A histidine sits between two acidic residues on a helix of our target, at one side of the surface we want to cover. That target is TsaB from a Patescibacteria bacterium, the dimerization subunit of the tRNA threonylcarbamoyltransferase complex.

Here is its sequence: MNCLFLDIASHEGTIALIGNEKVISKREVSTRVRDHELIPLVEECLEEAGWEYSDLTHLACVIGPGGFTSLRVAVSYSNTIIDQLEVEGVGVHLSDLHEARMCQDSESGIRNPDVLWLHATKRDLMFVRGFGEYEEIWREPTLISVDAFSQRIAAESRGFPLQWTGELLDSQKEALKELNLQEAELRSIEDILPKFVSGLTYVKKPLEPWYGRGF

And here is our starting minibinder, 71 residues long: GRRRLDLEKLLIFIWKQLLDFVRDEKLAEELEKYMEKIREPLANSRDPEEGENLAREAFSKVIEALREEDR

A model of the two together, with the target as the first chain:
């Protein structure tokens, strides 16, 4: 497997090449300002790895959530590579990537940690997904207002810090300040990517942006 | 060289994919007309930098169109 991983949707995204269970090269990416820099950055990664486009066998692309234009650029690039080079592709949801990064050293095959994945869409709106004990509340990414989330979590009355990961606006962090949210520890992207991308189910069909199911 | 041809081709193919995301048919027609206007200059360009600049301008136009639709 020679895999190209693309995330230009995150506030701090990553372009990486993965070969034989390790990250061979990578570039950090900031959103929106870098939409047209995607190709040069991939080419820098290829050159550093000593690869050509024809060496690619797989492509994993973050398809959301994120800025709509950045998602469309990433998906359009990915679909061009899949079609023109007959590369197998897969779309990645950010909450699945963060799930892989939040895994702690735990007993084999038991559970994810008790963490809330939160991702801003607008000032007063976000996606939430719950892991561990929160999974029964928010089994899959769910669009929710900041106020509704605050009310729902306040009803849980736990008396200890709530672990979270994802991306929130500063105004949202301030609005949620009384909930005593603590950022979960995440494994580095370099550590998790080789296993993460090798465990995905690839197909030879076009990818589509994930804008948010249910709206 | 090989790099110049690869970049131009990739930008044009990606541009075609991005055009499919433009929902306003009138705007999509304007973008298609723009591409038709630059097709001959791109094909006849002997300067690699000129060809690259034309392709980047086309790419920027469709990106800006998508950003406008997202507002």
């Amino acid at each position: 497997m020679n895999c190209l991983f693309l995330d230009i949707a995150s506030h701090e995204g990553t372009i990486a090449l993965i070969g034989n269970e390790k990250v061979i090269s990578k570039r950090e990416v900031s959103t929106r300002v870098r939409d047209h820099e995607l190709i040069p950055l991939v080419e820098e990664c290829l050159e550093e790895a000593g690869w050509e486009y024809s060496d690619l066998t797989h492509l994993a692309c973050v398809i959301g959530p994120g800025g709509f234009t950045s998602l469309r650029v990433a998906v359009s690039y990915s679909n061009t590579i899949i079609d023109q080079l007959e590369v197998e592709g897969v779309g990645v949801h950010l909450s699945d990537l963060h799930e892989a990064r939040m895994c702690q050293d735990s007993e084999s095959g038991i559970r994810n940690p008790d963490v809330l994945w939160l991702h801003a869409t607008k000032r007063d709106l976000m996606f939430v997904r719950g892991f561990g004990e929160y999974e029964e509340i928010w089994r899959e990414p769910t669009l929710i207002s900041v106020d509704a989330f605050s009310q729902r979590i306040a009803a849980e009355s736990r008396g200890f810090p709530l672990q979270w990961t994802g991306e929130l606006l500063d105004s949202q962090k301030e609005a949620l300040k009384e909930l005593n949210l603590q950022e979960a520890e995440l494994r580095s992207i370099e550590d998790i990517l080789p296993k993460f991308v090798s465990g995905l189910t690839y197909v030879k069909k076009p990818l589509e942006p994930w804008y948010g199911r249910g709206f | 060289g090989r790099r110049r041809l690869d970049l131009e081709k990739l930008l044009i193919f990606i541009w075609k994919q991005l055009l499919d995301f433009v929902r306003d048919e009138k705007l999509a027609e304007e973008l298609e007309k723009y591409m038709e206007k630059i097709r001959e200059p791109l094909a006849n360009s002997r300067d690699p930098e000129e060809g690259e600049n034309l392709a980047r301008e086309a790419f920027s136009k469709v990106i800006e169109a998508l950003r406008e639709e997202d507002r």

Every structure and binding change here is a computer's prediction, not an observation.

The binder lays helix 1 across target I39, S76, Y77 and T80, while helix 3 meets target D35, H36, T69 and R72. Each mutant is made from the best binder so far, the baseline, and its mutations carry forward only if it does better.

We begin with R4->H and F13->L, and computed binding goes up sharply. Binder position 4, in a loop, makes no lasting contact either way. On helix 1, leucine rests against target T80 and Q84, as phenylalanine did. The smaller side chain may fit more comfortably, but the contacts don't explain the gain. Both mutations enter the baseline.

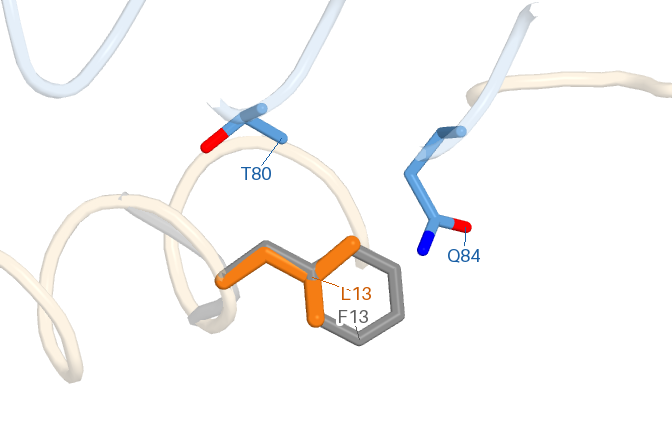
F13->L beside target T80 and Q84, with the old side chain gray, the new one orange and target residues blue. Dashes in these pictures mark polar contacts in a single prediction; the discussion ignores those that don't recur across predictions.

With I63->H and D70->M, computed binding goes far down. Binder I63 lay against target D35, H36 and V73, while D70 hydrogen-bonded to target T69 and paired with R72. The mutant cannot be placed reliably, so the polar ring, the lost charge or both could be responsible.

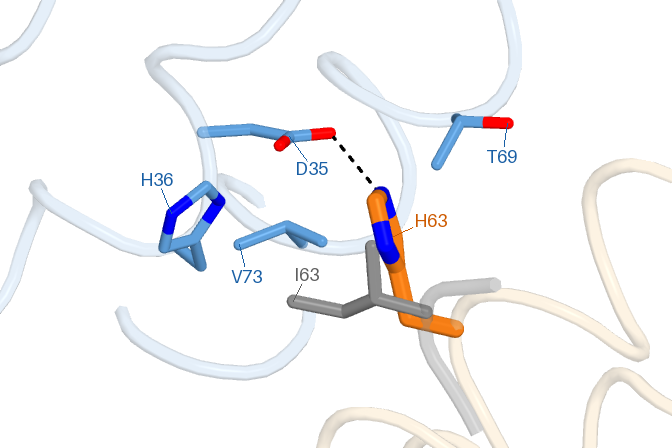
I63->H near target D35, H36, T69 and V73.

R2->M with L13->I sends computed binding steeply down. The methionine gains a backbone hydrogen bond to target Q84, but isoleucine loses Q84 and keeps only T80. Since leucine and phenylalanine both reach that glutamine, branching next to the backbone may suit this position poorly.

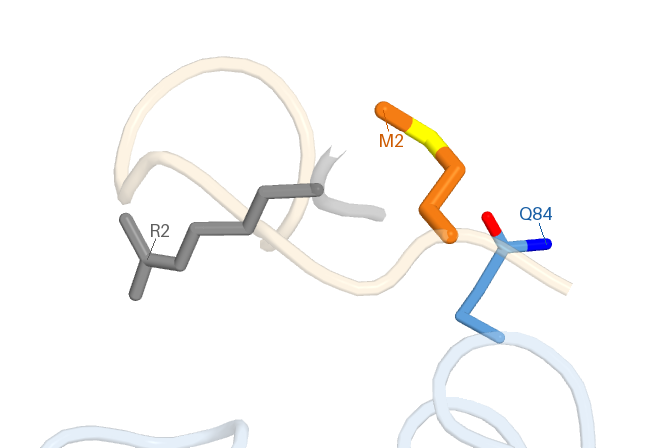
R2->M near target Q84, with the old binder laid onto the new pose.

Now take K9->F and D70->P: computed binding goes down a long way. Either residue at binder position 9 only grazes target Q84. Proline gives up the bonds to target T69 and R72, and may distort the end of helix 3. Binder Q17 also loses its hydrogen bond to target T80.

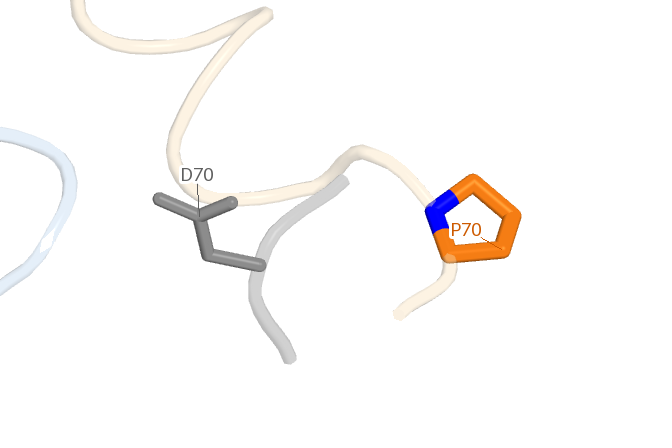
D70->P, with the old binder laid onto the new pose.

For L10->S with R67->S, computed binding goes down heavily. Binder L10 covered target I39 and Y77, and R67 formed a salt bridge with target D35. Small, polar serines plausibly replace neither, but without a dependable structure we can't divide the blame.

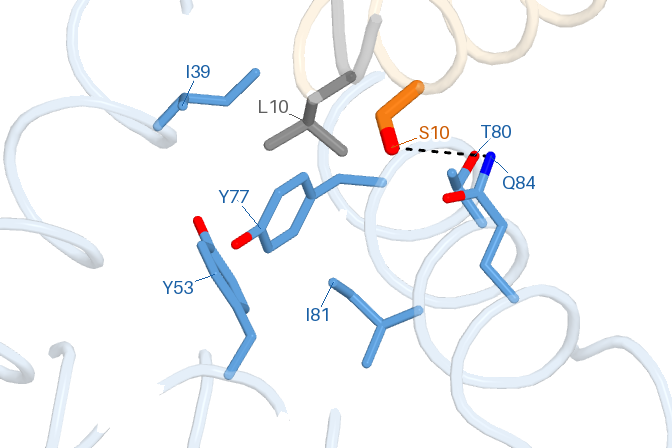
L10->S among target I39, Y53, Y77 and T80.

L7->R and I14->L leave computed binding about level. The arginine meets target I39 and P40 and pairs with E43, while the leucine keeps target S76 and Y77 but loses I39 and T80. Gains and losses along helix 1 may cancel.

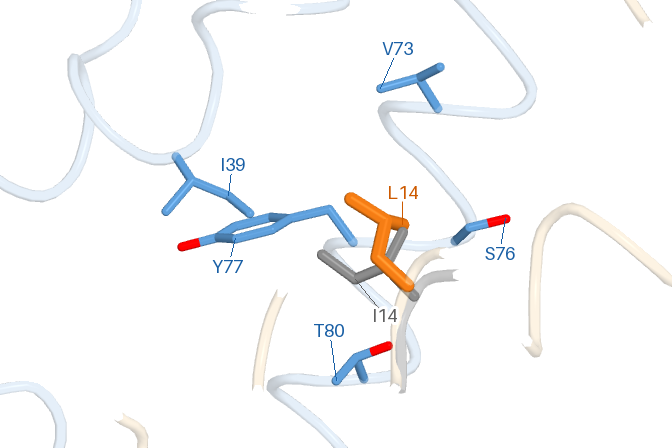
I14->L facing target I39, S76, Y77 and T80.

Next come I14->T and Q17->R, and computed binding goes up. Threonine stays against target S76 and Y77 and hydrogen-bonds to T80, as binder Q17 previously did. The longer, positively charged arginine lies along target S76, N79 and T80 and reaches D83 for a salt bridge. The pair appears to match this polar stretch of helix, and both join the baseline.

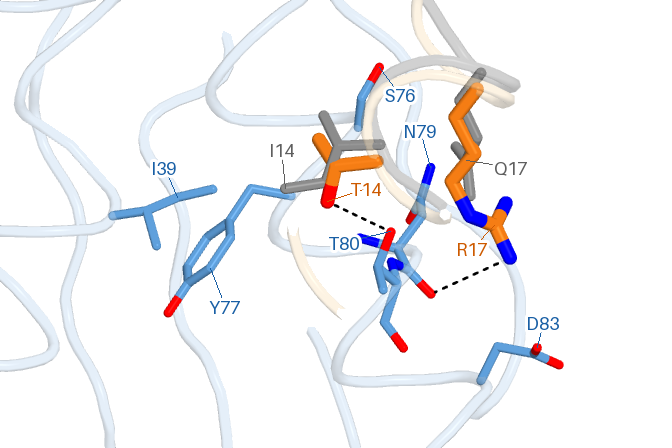
Q17->R and I14->T along target S76, Y77, N79, T80 and D83.

Under L10->A and S60->N, computed binding goes up. Alanine only brushes target I39, Y53, Y77 and T80, where leucine was seated, but binder L5 now settles on target T80 and I81, and binder L7 on target I39. Perhaps trimming one side chain lets its neighbors approach. On helix 3, asparagine meets target H36 more fully than serine did. Either mutation could be helping, and both are kept.

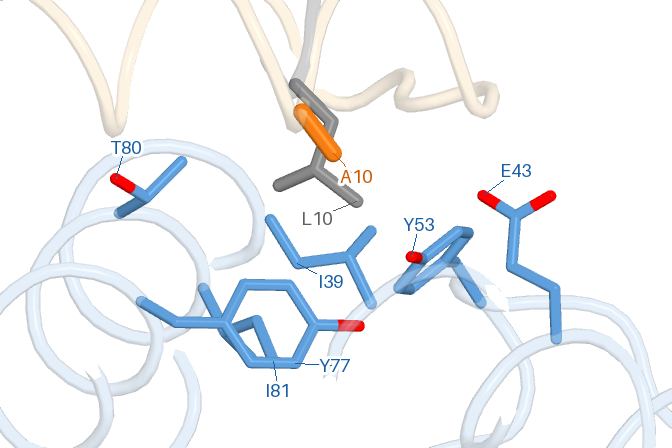
L10->A among target I39, Y53, Y77, T80 and I81.

W15->S with L18->I makes little difference to computed binding. Binder position 15 has no regular partner on the target. Isoleucine keeps target V73 but lets go of R72 and S76, a loss that new contacts from binder F59 and L66 may offset.

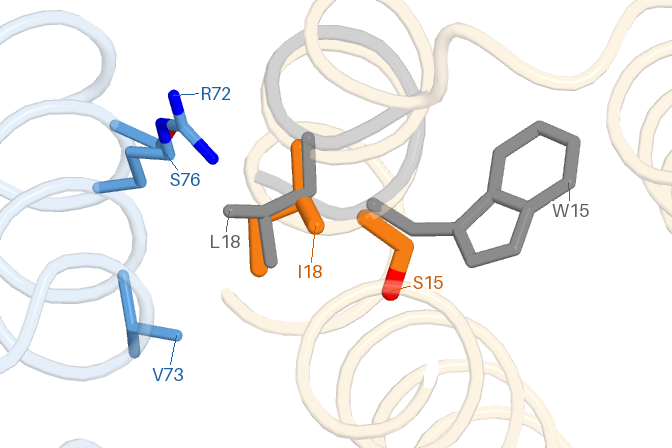
L18->I and W15->S, with target R72, V73 and S76.

Combine A58->F with R67->A, and computed binding goes down sharply. Alanine cannot keep the salt bridge to target D35, and binder E64 loses its hydrogen bond to target H36. Binder position 58 makes no stable target contact, though a bulky ring there might disturb how the binder's own helices fit together.

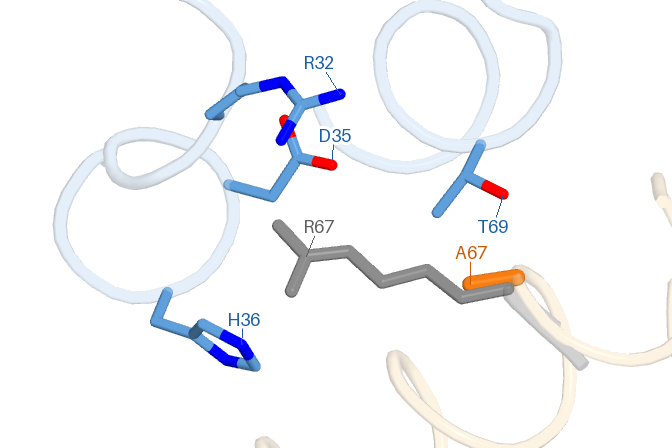
R67->A near target R32, D35, H36 and T69.

With E29->Q and E64->D, computed binding holds steady. Binder position 29, on helix 2, stays out of the interface. At 64, the shorter aspartate still hydrogen-bonds to target H36, suggesting that either acid will do.

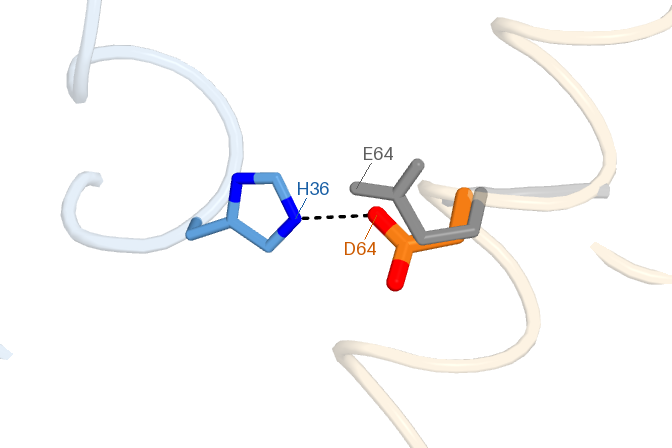
E64->D beside target H36.

Pairing I63->V with E64->D leaves computed binding much as it was. Valine, one carbon smaller, retains target D35 and H36 but loses V73, and aspartate preserves the bond to target H36. Binder F59 and L66 gain contacts, possibly compensating.

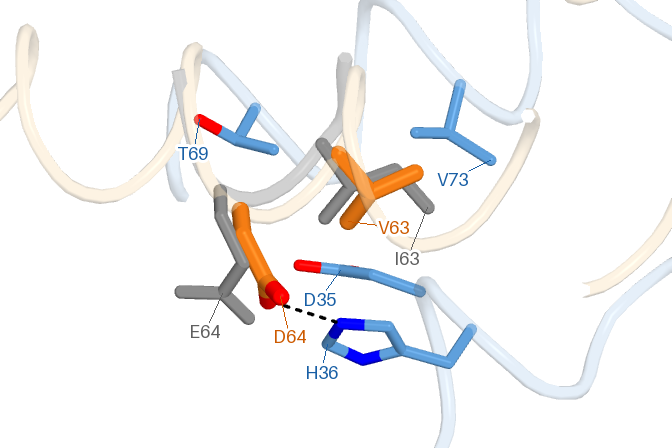
I63->V and E64->D facing target D35, H36, T69 and V73.

R56->Q plus E64->D brings no real change in computed binding. Binder R56 paired with target E37 and leaned on P40. Glutamine instead hydrogen-bonds to the backbone of target H36, a residue the aspartate also holds. That salt bridge seems replaceable.

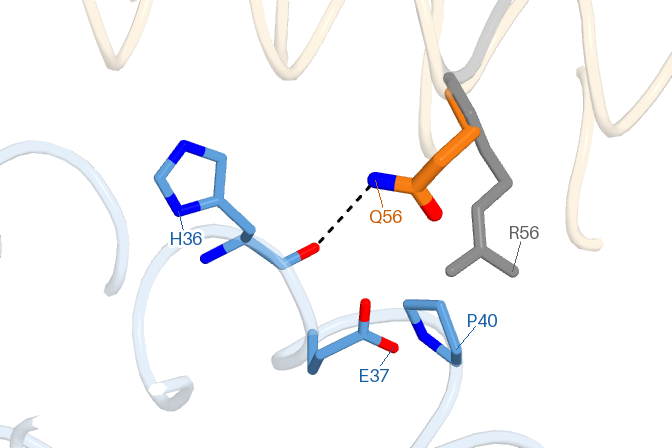
R56->Q near target H36, E37 and P40.

For L11->F and I63->V, computed binding stays roughly flat. The larger ring adds target P40 to its contact with I39, but binder L7 loses both, so this looks like a trade between neighbors. Valine here keeps target D35, H36 and V73.

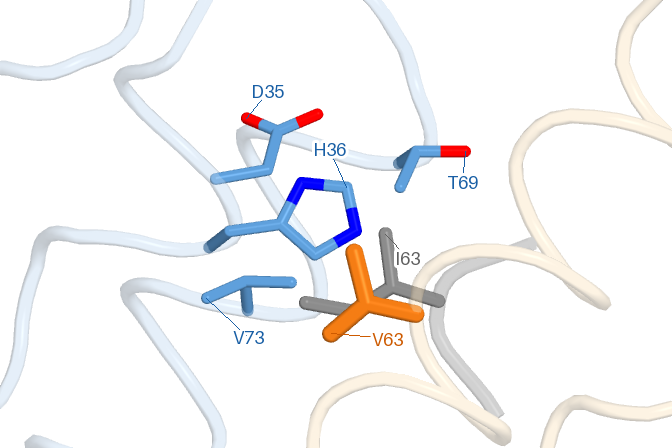
I63->V against target D35, H36, T69 and V73.

Now E64->D comes with R67->A, and computed binding is essentially unchanged. The salt bridge to target D35 disappears, while the hydrogen bond to target H36 survives. So losing binder R67 need not be costly, and the earlier drop with this alanine may owe more to A58->F or the broken histidine bond.

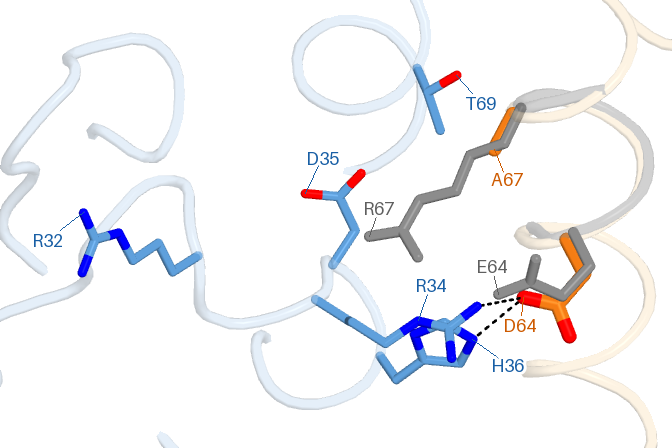
R67->A and E64->D near target D35, H36 and T69.

L18->I together with I63->V hardly moves computed binding. Isoleucine touches only target V73, and valine only target H36. Binder F59, E64 and L66 add contacts, so helix 3 may be redistributing the load.

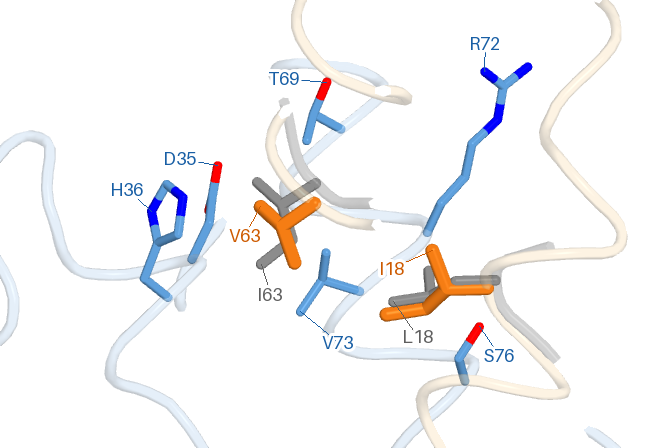
I63->V and L18->I, with target D35, H36, R72, V73 and S76.

With L13->F and F21->Y, computed binding remains about the same. Either ring at binder position 21 lies against target R72, and position 13 keeps target T80 and Q84. Restoring phenylalanine at no evident cost cautions us against crediting leucine alone for the early gain.

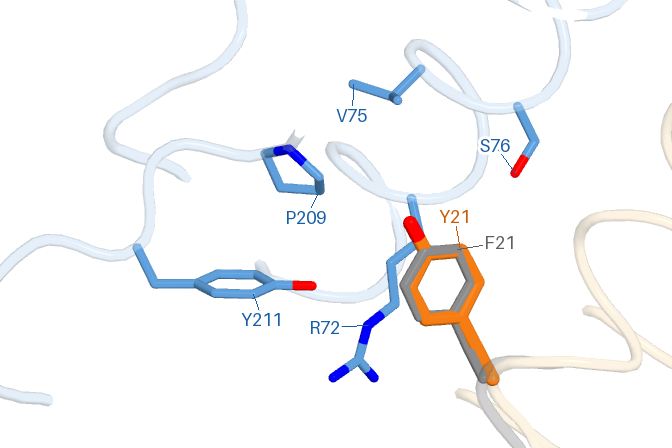
F21->Y near target R72, S76, P209 and Y211.

L11->Y and R17->K yield similar computed binding to the baseline. Tyrosine spans target I39 and P40 as binder L7 loses them. Lysine preserves arginine's contacts, including the salt bridge to target D83, so a long, positive side chain seems sufficient.

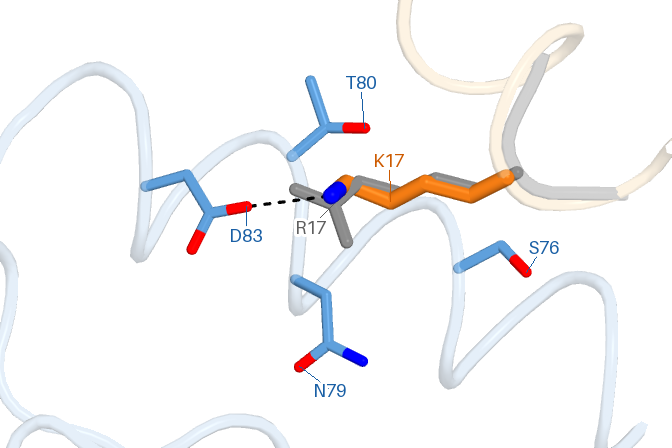
R17->K along target S76, N79, T80 and D83.

Our best design therefore carries R4->H, L10->A, F13->L, I14->T, Q17->R and S60->N. Its computed binding is far above that of the start, and its interface is predicted with confidence.

Here is its sequence: GRRHLDLEKALILTWKRLLDFVRDEKLAEELEKYMEKIREPLANSRDPEEGENLAREAFNKVIEALREEDR

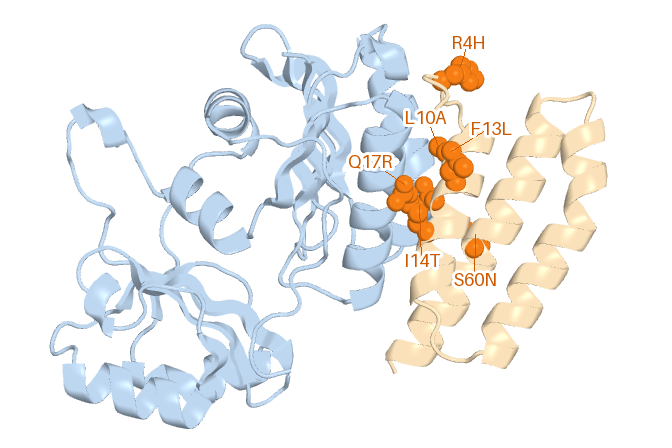
The whole final complex, with the target pale blue, the binder pale orange and side chains that differ from the start as orange spheres.

So what does this target want? On helix 1, the predictions favor a small hydrogen-bonding residue at 14 for target T80, together with a long positive one at 17 for target D83. Around them go nonpolar or aromatic side chains: 11 on target I39, 13 on T80 and Q84, 18 on V73, and 21 on R72. Alanine suits position 10, with binder L5 and L7 covering the nearby surface, though its gain came jointly with asparagine at 60.

On helix 3, the predictions favor surrounding target H36 with that asparagine, isoleucine or valine at 63, and either acid at 64, while keeping aspartate at 70 for target T69 and R72. The salt bridges from binder positions 56 and 67 look negotiable. The choices to avoid are serine at 10, isoleucine at 13, a bulky ring at 58, histidine at 63 and loss of the acid at 70, remembering that each of those predicted setbacks came with a second mutation.